# Side-chain swaps in a minibinder against a GntR-type protein

An aspartate sits among leucines, isoleucines and valines at the site considered here, on an HTH gntR-type domain-containing protein from Bacillales. The binder is a three-helix protein of 66 residues.

Target sequence: MFGNTSNLTDGIYFGESLPQQIAKHILKKIIEGEIEAGEKIVEEDISKELNTSRAPVREALYLLQVDGIVERIPRRGTIVKPFSQKEIIEYNDVAIGLIQMGIEFSQGKWHAENKQSLRKHLEIATDECEKSNVMEYQKKAEQIFRYIFSIANNKALSRFFEEASHILMVFAQSQWNTETMENFHFRLKMSVEAILEDDFVKAKNEIHEALNRGVM

Starting binder: SLKKAMLYAIRQMHKQGASSDDIDILIDLYMAFRRVADSGDDDDSEDELREILDMFMSVIEEFRRQ

All structures and outcomes are computed, not measured, with binding judged by how a structure predictor rates each interface. Each design is made from the current lead, initially the starting binder, and compared with it. Swaps always refer to binder residues.

## 1. I23V, Y30W, R35K

In binder helix 2, Ile23 rests on target Ile31, Tyr30 touches target Leu27 and hydrogen-bonds to Asp67, and Arg35 pairs with target Glu16. Computed binding is essentially unchanged, so the starting binder stays. Val23 only grazes the target, Trp30 trades the hydrogen bond for broader packing, and Lys35 has no stable partner. The lost contacts may be minor, or offset by the larger ring.

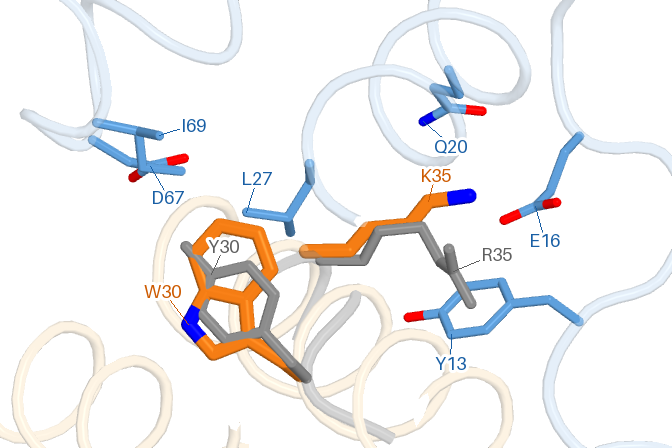
Y30W and R35K, with old side chains gray and new ones orange, near target Glu16, Leu27, Asp67 and Ile69 in blue. Dashes in these pictures mark polar contacts in a single prediction; a bond that most other predictions lack is treated as absent in the text.

## 2. Y8F, I10M, R11F

In binder helix 1, Tyr8 lies against target Ser84, Gln85 and Phe171. Ile10 and Arg11 both touch target Ile31, and the arginine also bonds to its backbone and reaches Phe83. The design scores above the start and becomes the current lead. Phe8 meets target Gln85, Phe171 and Gln175, Met10 stays on Ile31, and Phe11 covers Ile30, Ile31 and Phe83. Nonpolar rings plausibly suit this largely hydrophobic surface, though no single swap can be credited.

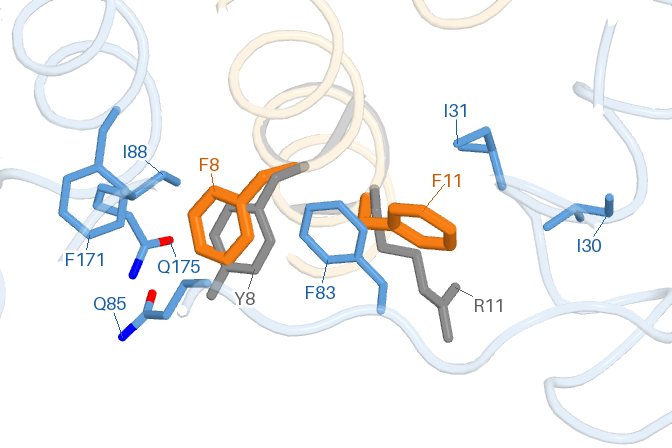
Y8F and R11F beside target Ile30, Ile31, Phe83 and Phe171.

## 3. K3R, I27M, R34V

Binder Lys3 and Arg34 both form salt bridges with target Asp67, while Ile27 sits against target Lys24, Leu27 and Lys28. Computed binding goes down sharply. Arg3 and Met27 keep the same partners, but Val34 hardly reaches the aspartate. Losing that charge pair is a likely cause.

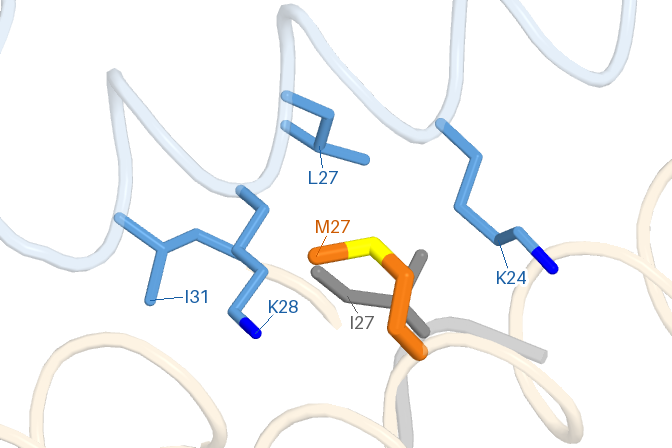
I27M among target Lys24, Leu27, Lys28 and Ile31.

## 4. M10Y, R50V, M57Q

Binder Met10 touches target Ile31. In helix 3, Arg50 pairs with target Glu162, and Met57 lies across target Met169, Val170 and Gln173. The result is a large predicted loss. Tyr10 keeps its contact, Val50 has none, and Gln57 leaves Met169 and Val170 while hydrogen-bonding to target Lys139. That bond probably cannot repay the missing nonpolar packing and salt bridge.

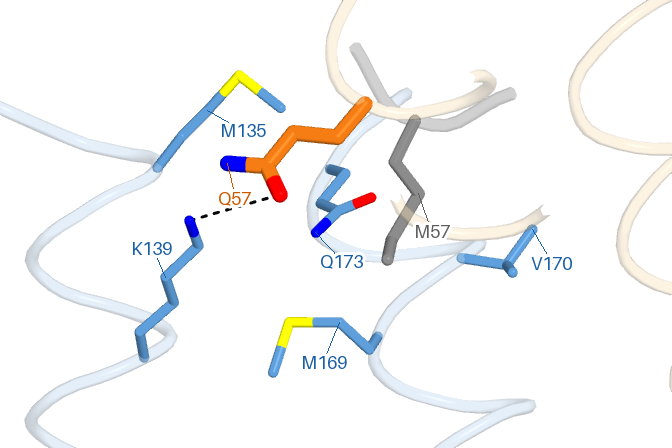
M57Q with target Met135, Lys139, Met169, Val170 and Gln173.

## 5. S20A, R34Y, E48Y

Binder Ser20 hydrogen-bonds to target Lys28 and Glu32, Arg34 pairs with target Asp67, and Glu48 has no lasting contact. This design scores far below the current lead. Ala20 holds Lys28 only through its backbone, Tyr34 disengages, and Tyr48 brushes target Ile12. As in design 3, removing Arg34 may matter, here along with the serine hydroxyl.

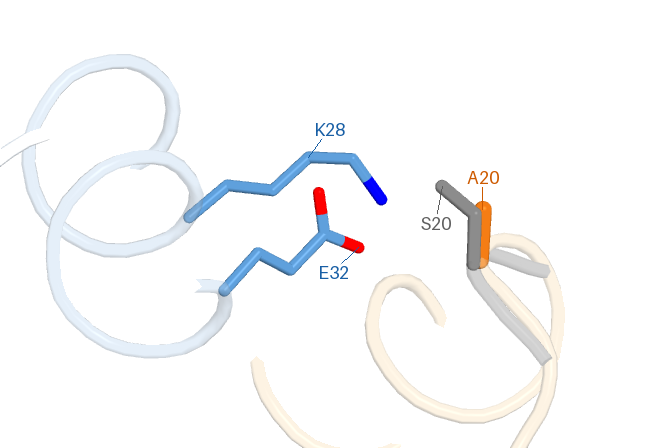
S20A near target Lys28 and Glu32.

## 6. A5F, E61I, R65K

Binder Ala5 nestles against target Ile167 and Val170. Near the end of helix 3, Glu61 touches target Met135 and Arg65 skims target Asn133. Computed binding goes down. Phe5 adds target Ile88 and Tyr91, Ile61 adds Gln173, and Lys65 sits free. However, binder Ser1 loses its bond to target Glu87 and binder Phe11 leaves Phe83, suggesting that the added bulk displaces helix 1.

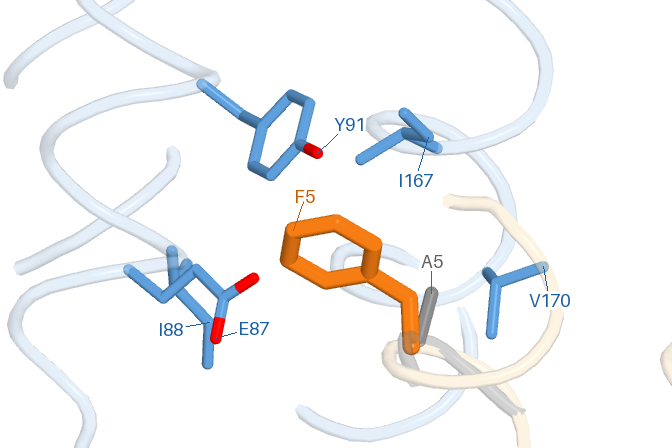
A5F among target Ile88, Tyr91, Ile167 and Val170.

## 7. L7F, F8P, I27V

Binder Leu7 contacts target Leu27, Ile69 and Phe83; Phe8 contacts target Gln85, Phe171 and Gln175; and Ile27 spans target Lys24, Leu27 and Lys28. A large predicted loss follows. Phe7 finds target Ile30 and Ile31, but Pro8 touches only Phe83 and Val27 only Lys24. Proline lacks the amide hydrogen that helical bonding uses, so it may unsettle helix 1 as well as shrink the interface.

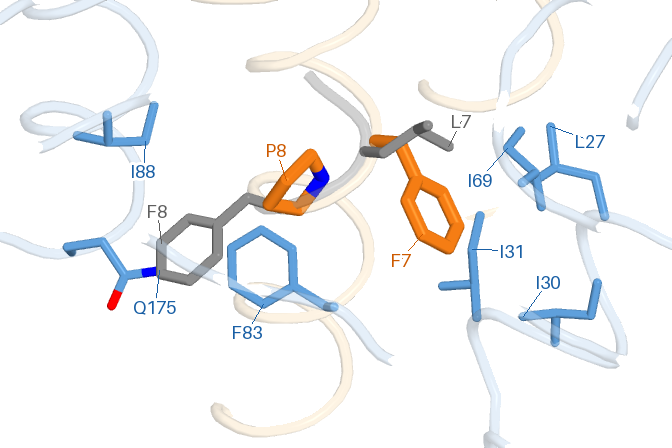
L7F and F8P with target Leu27, Ile31, Ile69 and Phe83.

## 8. D24F, E61Q, R64Q

Binder Asp24 pairs with target Lys28, Glu61 touches target Met135, and Arg64 hydrogen-bonds to the backbone of target Gln173, Ser174 and Trp176. The design scores below the current lead. Phe24 leans on target Lys24, Gln61 stays on Met135, and Gln64 bonds only to Gln173. A shorter, neutral side chain at position 64 probably serves the carbonyls at this target helix end less well, and the lost salt bridge may contribute.

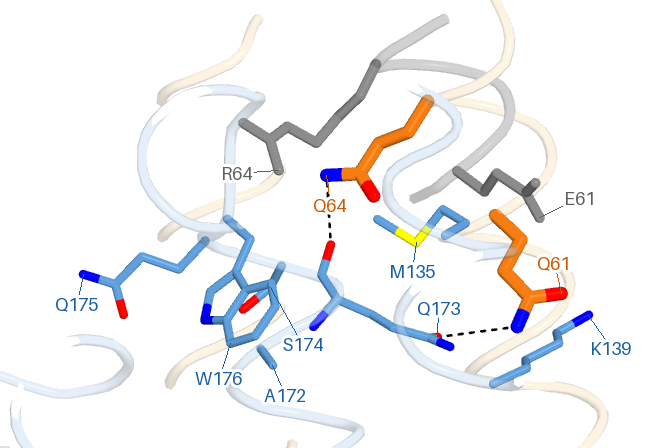
R64Q and E61Q near target Met135, Gln173, Ser174 and Trp176.

## 9. K3H, L7N, S20E

Binder Lys3 pairs with target Asp67, Leu7 lies on target Leu27, Ile69 and Phe83, and Ser20 bonds to target Lys28 and Glu32. The swaps bring a predicted loss. His3 touches Asp67 without a salt bridge, polar Asn7 gives up Leu27, and Glu20 sits close to the equally negative Glu32. Both charge repulsion and poorer packing could be responsible.

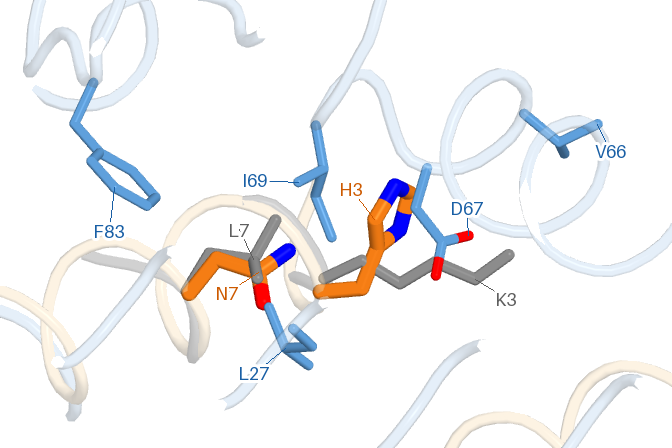
L7N and K3H beside target Leu27, Asp67, Ile69 and Phe83.

## 10. H14K, R35N, R64L

Binder His14 touches target Ile31 and bonds to the Glu32 backbone, Arg35 only skirts target Gly15 and Gln20, and Arg64 holds the target backbone around Ser174. Computed binding falls. Lys14 keeps the packing without the bond, Asn35 hydrogen-bonds to Gln20, and Leu64 scarcely meets target Gln173. Leucine's side chain cannot donate hydrogen bonds, which again points to position 64.

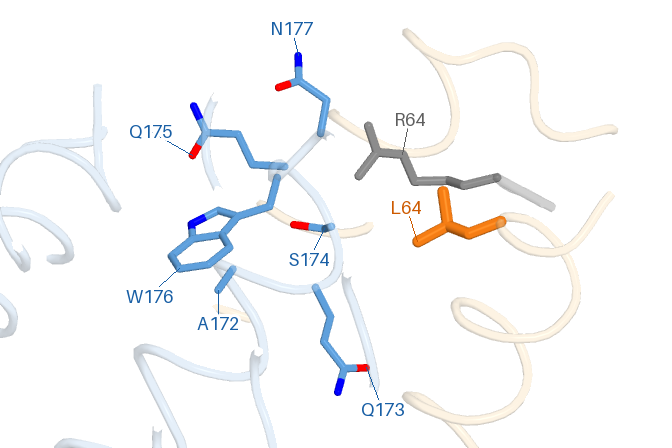
R64L near target Gln173, Ser174 and Trp176.

## 11. L7P, F56S, M57V

Binder Leu7 rests on target Leu27, Ile69 and Phe83, Phe56 grazes target Val170, and Met57 covers target Met169, Val170 and Gln173. The design scores far below the current lead. Pro7 loses Leu27, Ser56 makes no stable contact, and Val57 retains only Gln173. Binder Lys3 also loses its salt bridge, consistent with proline disturbing helix 1 while helix 3 sheds packing.

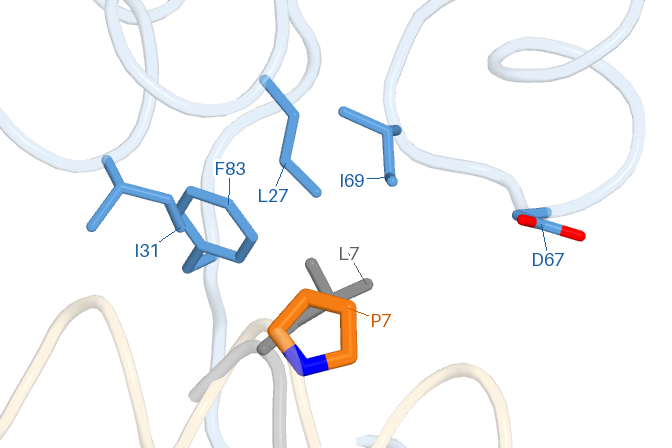
L7P with target Leu27, Asp67, Ile69 and Phe83.

## 12. M31F, R35N, R64K

Binder Met31 lies on target Gln20 and Lys24, Arg35 makes only glancing contacts, and Arg64 bonds to the backbone of target Gln173, Ser174 and Trp176. Computed binding goes up, and this design becomes the current lead. Phe31 adds target Ala23, Asn35 bonds to Gln20, and Lys64 preserves the backbone bonds. Binder Glu61 also gains a bond to Gln173. The predicted gain may come from a closer fit of helix 2 with the helix 3 anchor intact, but the swaps are not tested separately.

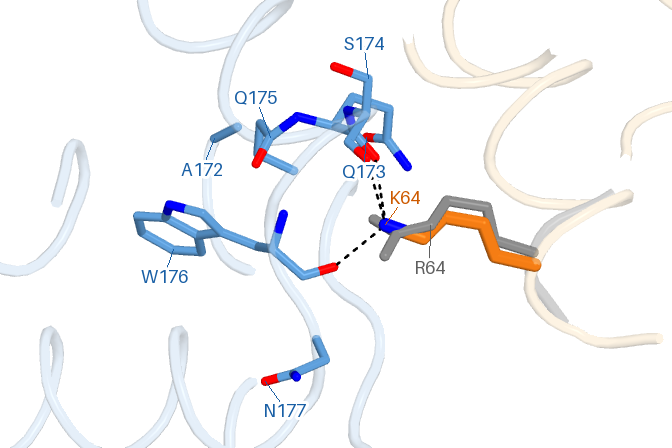
R64K beside target Gln173, Ser174 and Trp176.

## 13. L7F, F31M, M57F

Binder Leu7 now touches target Leu27 and Ile69; Phe31 covers target Gln20, Ala23 and Lys24; and Met57 meets target Met135, Met169, Val170 and Gln173. The predicted loss is large. Phe7 adds target Ile30 and Ile31, Met31 gives up Ala23, and Phe57 keeps the same partners. Binder Phe8 and Phe11 lose some packing, hinting at crowding, but the contacts do not explain so steep a drop.

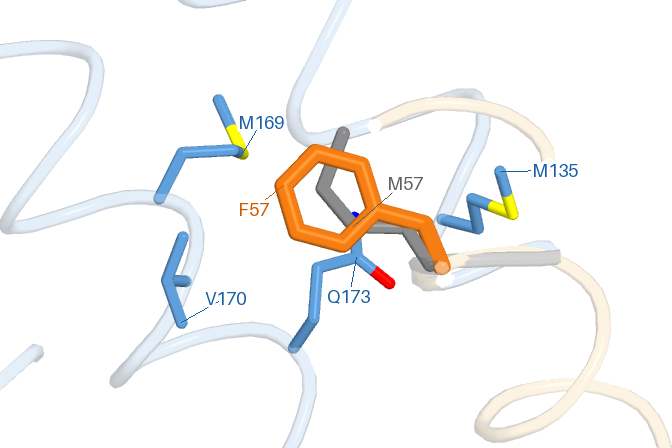
M57F against target Met135, Met169, Val170 and Gln173.

## 14. Q12E, D24S, S58Q

Binder Gln12 touches target Gln175, Asp24 pairs with target Lys28, and Ser58 brushes target Met135. The design scores about level with the current lead, which stays. Glu12 makes only faint contact, Ser24 hydrogen-bonds to Lys28, and Gln58 settles on Met135. A hydrogen bond can apparently stand in for this salt bridge, an option that phenylalanine lacks in design 8.

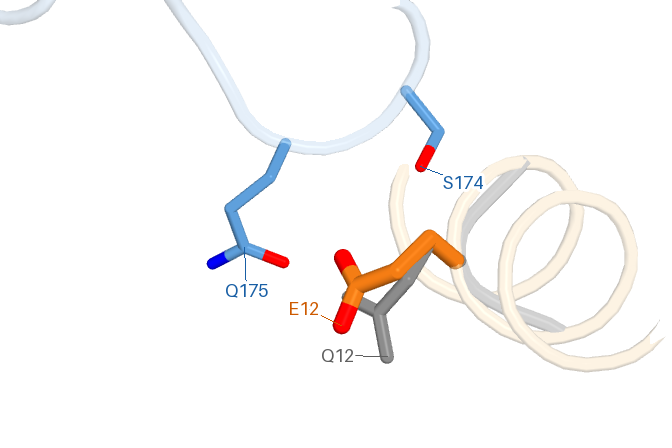
Q12E near target Ser174 and Gln175.

## 15. K4G, Q12E, M55R

Binder Lys4 forms a salt bridge with target Glu87, Gln12 meets target Gln175, and Met55 has no regular partner. Computed binding holds about steady, and the swaps are not kept. Neither Gly4 nor Arg55 engages the target, and Glu12 again just grazes it. The Glu87 salt bridge thus seems to add little.

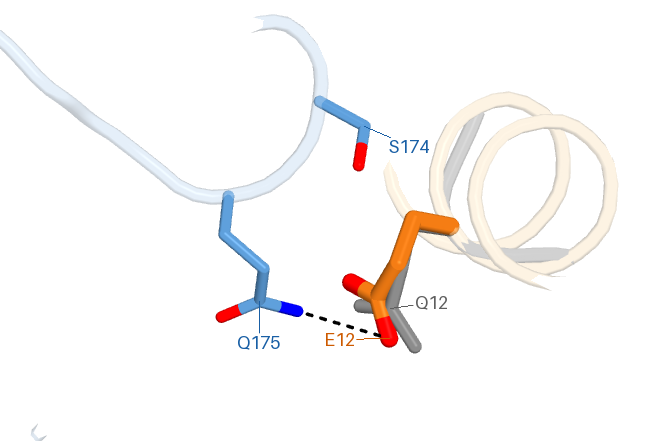
Q12E alongside target Ser174 and Gln175.

## 16. F8L, I23T, K64L

Binder Phe8 sits among target Phe83, Gln85, Ile88, Phe171 and Gln175, Ile23 touches target Ile31, and Lys64 bonds to the target backbone around Ser174. Computed binding goes down steeply. Leu8 reaches only Phe83, Thr23 stays on Ile31, and Leu64 loses the hydrogen bonds. Weakening two anchors at once is the likely reason.

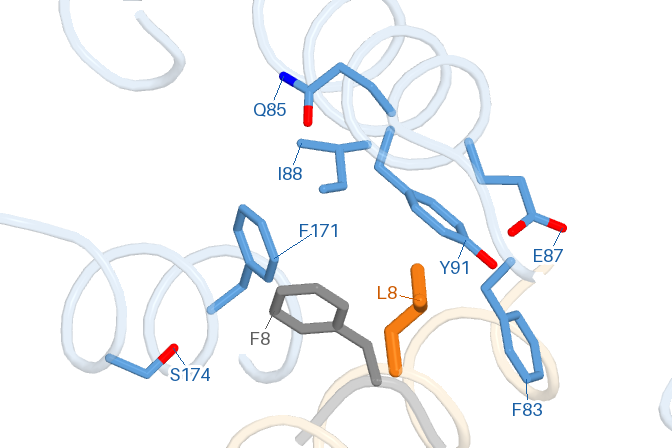
F8L among target Phe83, Gln85, Ile88 and Phe171.

## What the predictions favor

The best design overall is design 12, which carries Y8F, I10M, R11F, M31F, R35N and R64K.

Final binder: SLKKAMLFAMFQMHKQGASSDDIDILIDLYFAFRNVADSGDDDDSEDELREILDMFMSVIEEFKRQ

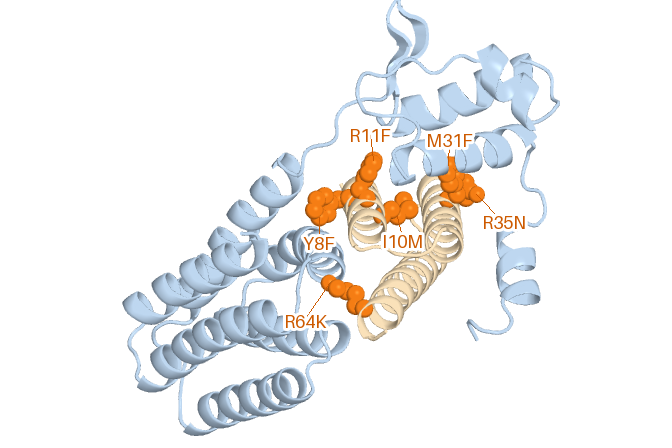
The final complex, with the target pale blue, the binder pale orange and side chains that differ from the start as orange spheres.

Because the swaps come in groups, each positional preference is an inference. On binder helix 1, the predictions favor a nonpolar face: phenylalanine at 8 against target Phe83 and Phe171, phenylalanine at 11 against target Ile30 and Ile31, leucine at 7 and a small alanine at 5. On the other helices, they favor phenylalanine at 31 near target Ala23 and a flexible methionine at 57 over target Met169 and Val170.

The favored polar contacts are binder Lys3 and Arg34 with target Asp67, binder Ser20 with target Lys28 and Glu32, and lysine or arginine at 64 with the backbone of target Gln173, Ser174 and Trp176. Binder positions 4, 12 and 35 appear more forgiving.

The predictions disfavor proline in helix 1, extra bulk at binder positions 5, 7 and 57, shorter or polar replacements at 57, an acid facing target Glu32, and neutral side chains at 34 or 64.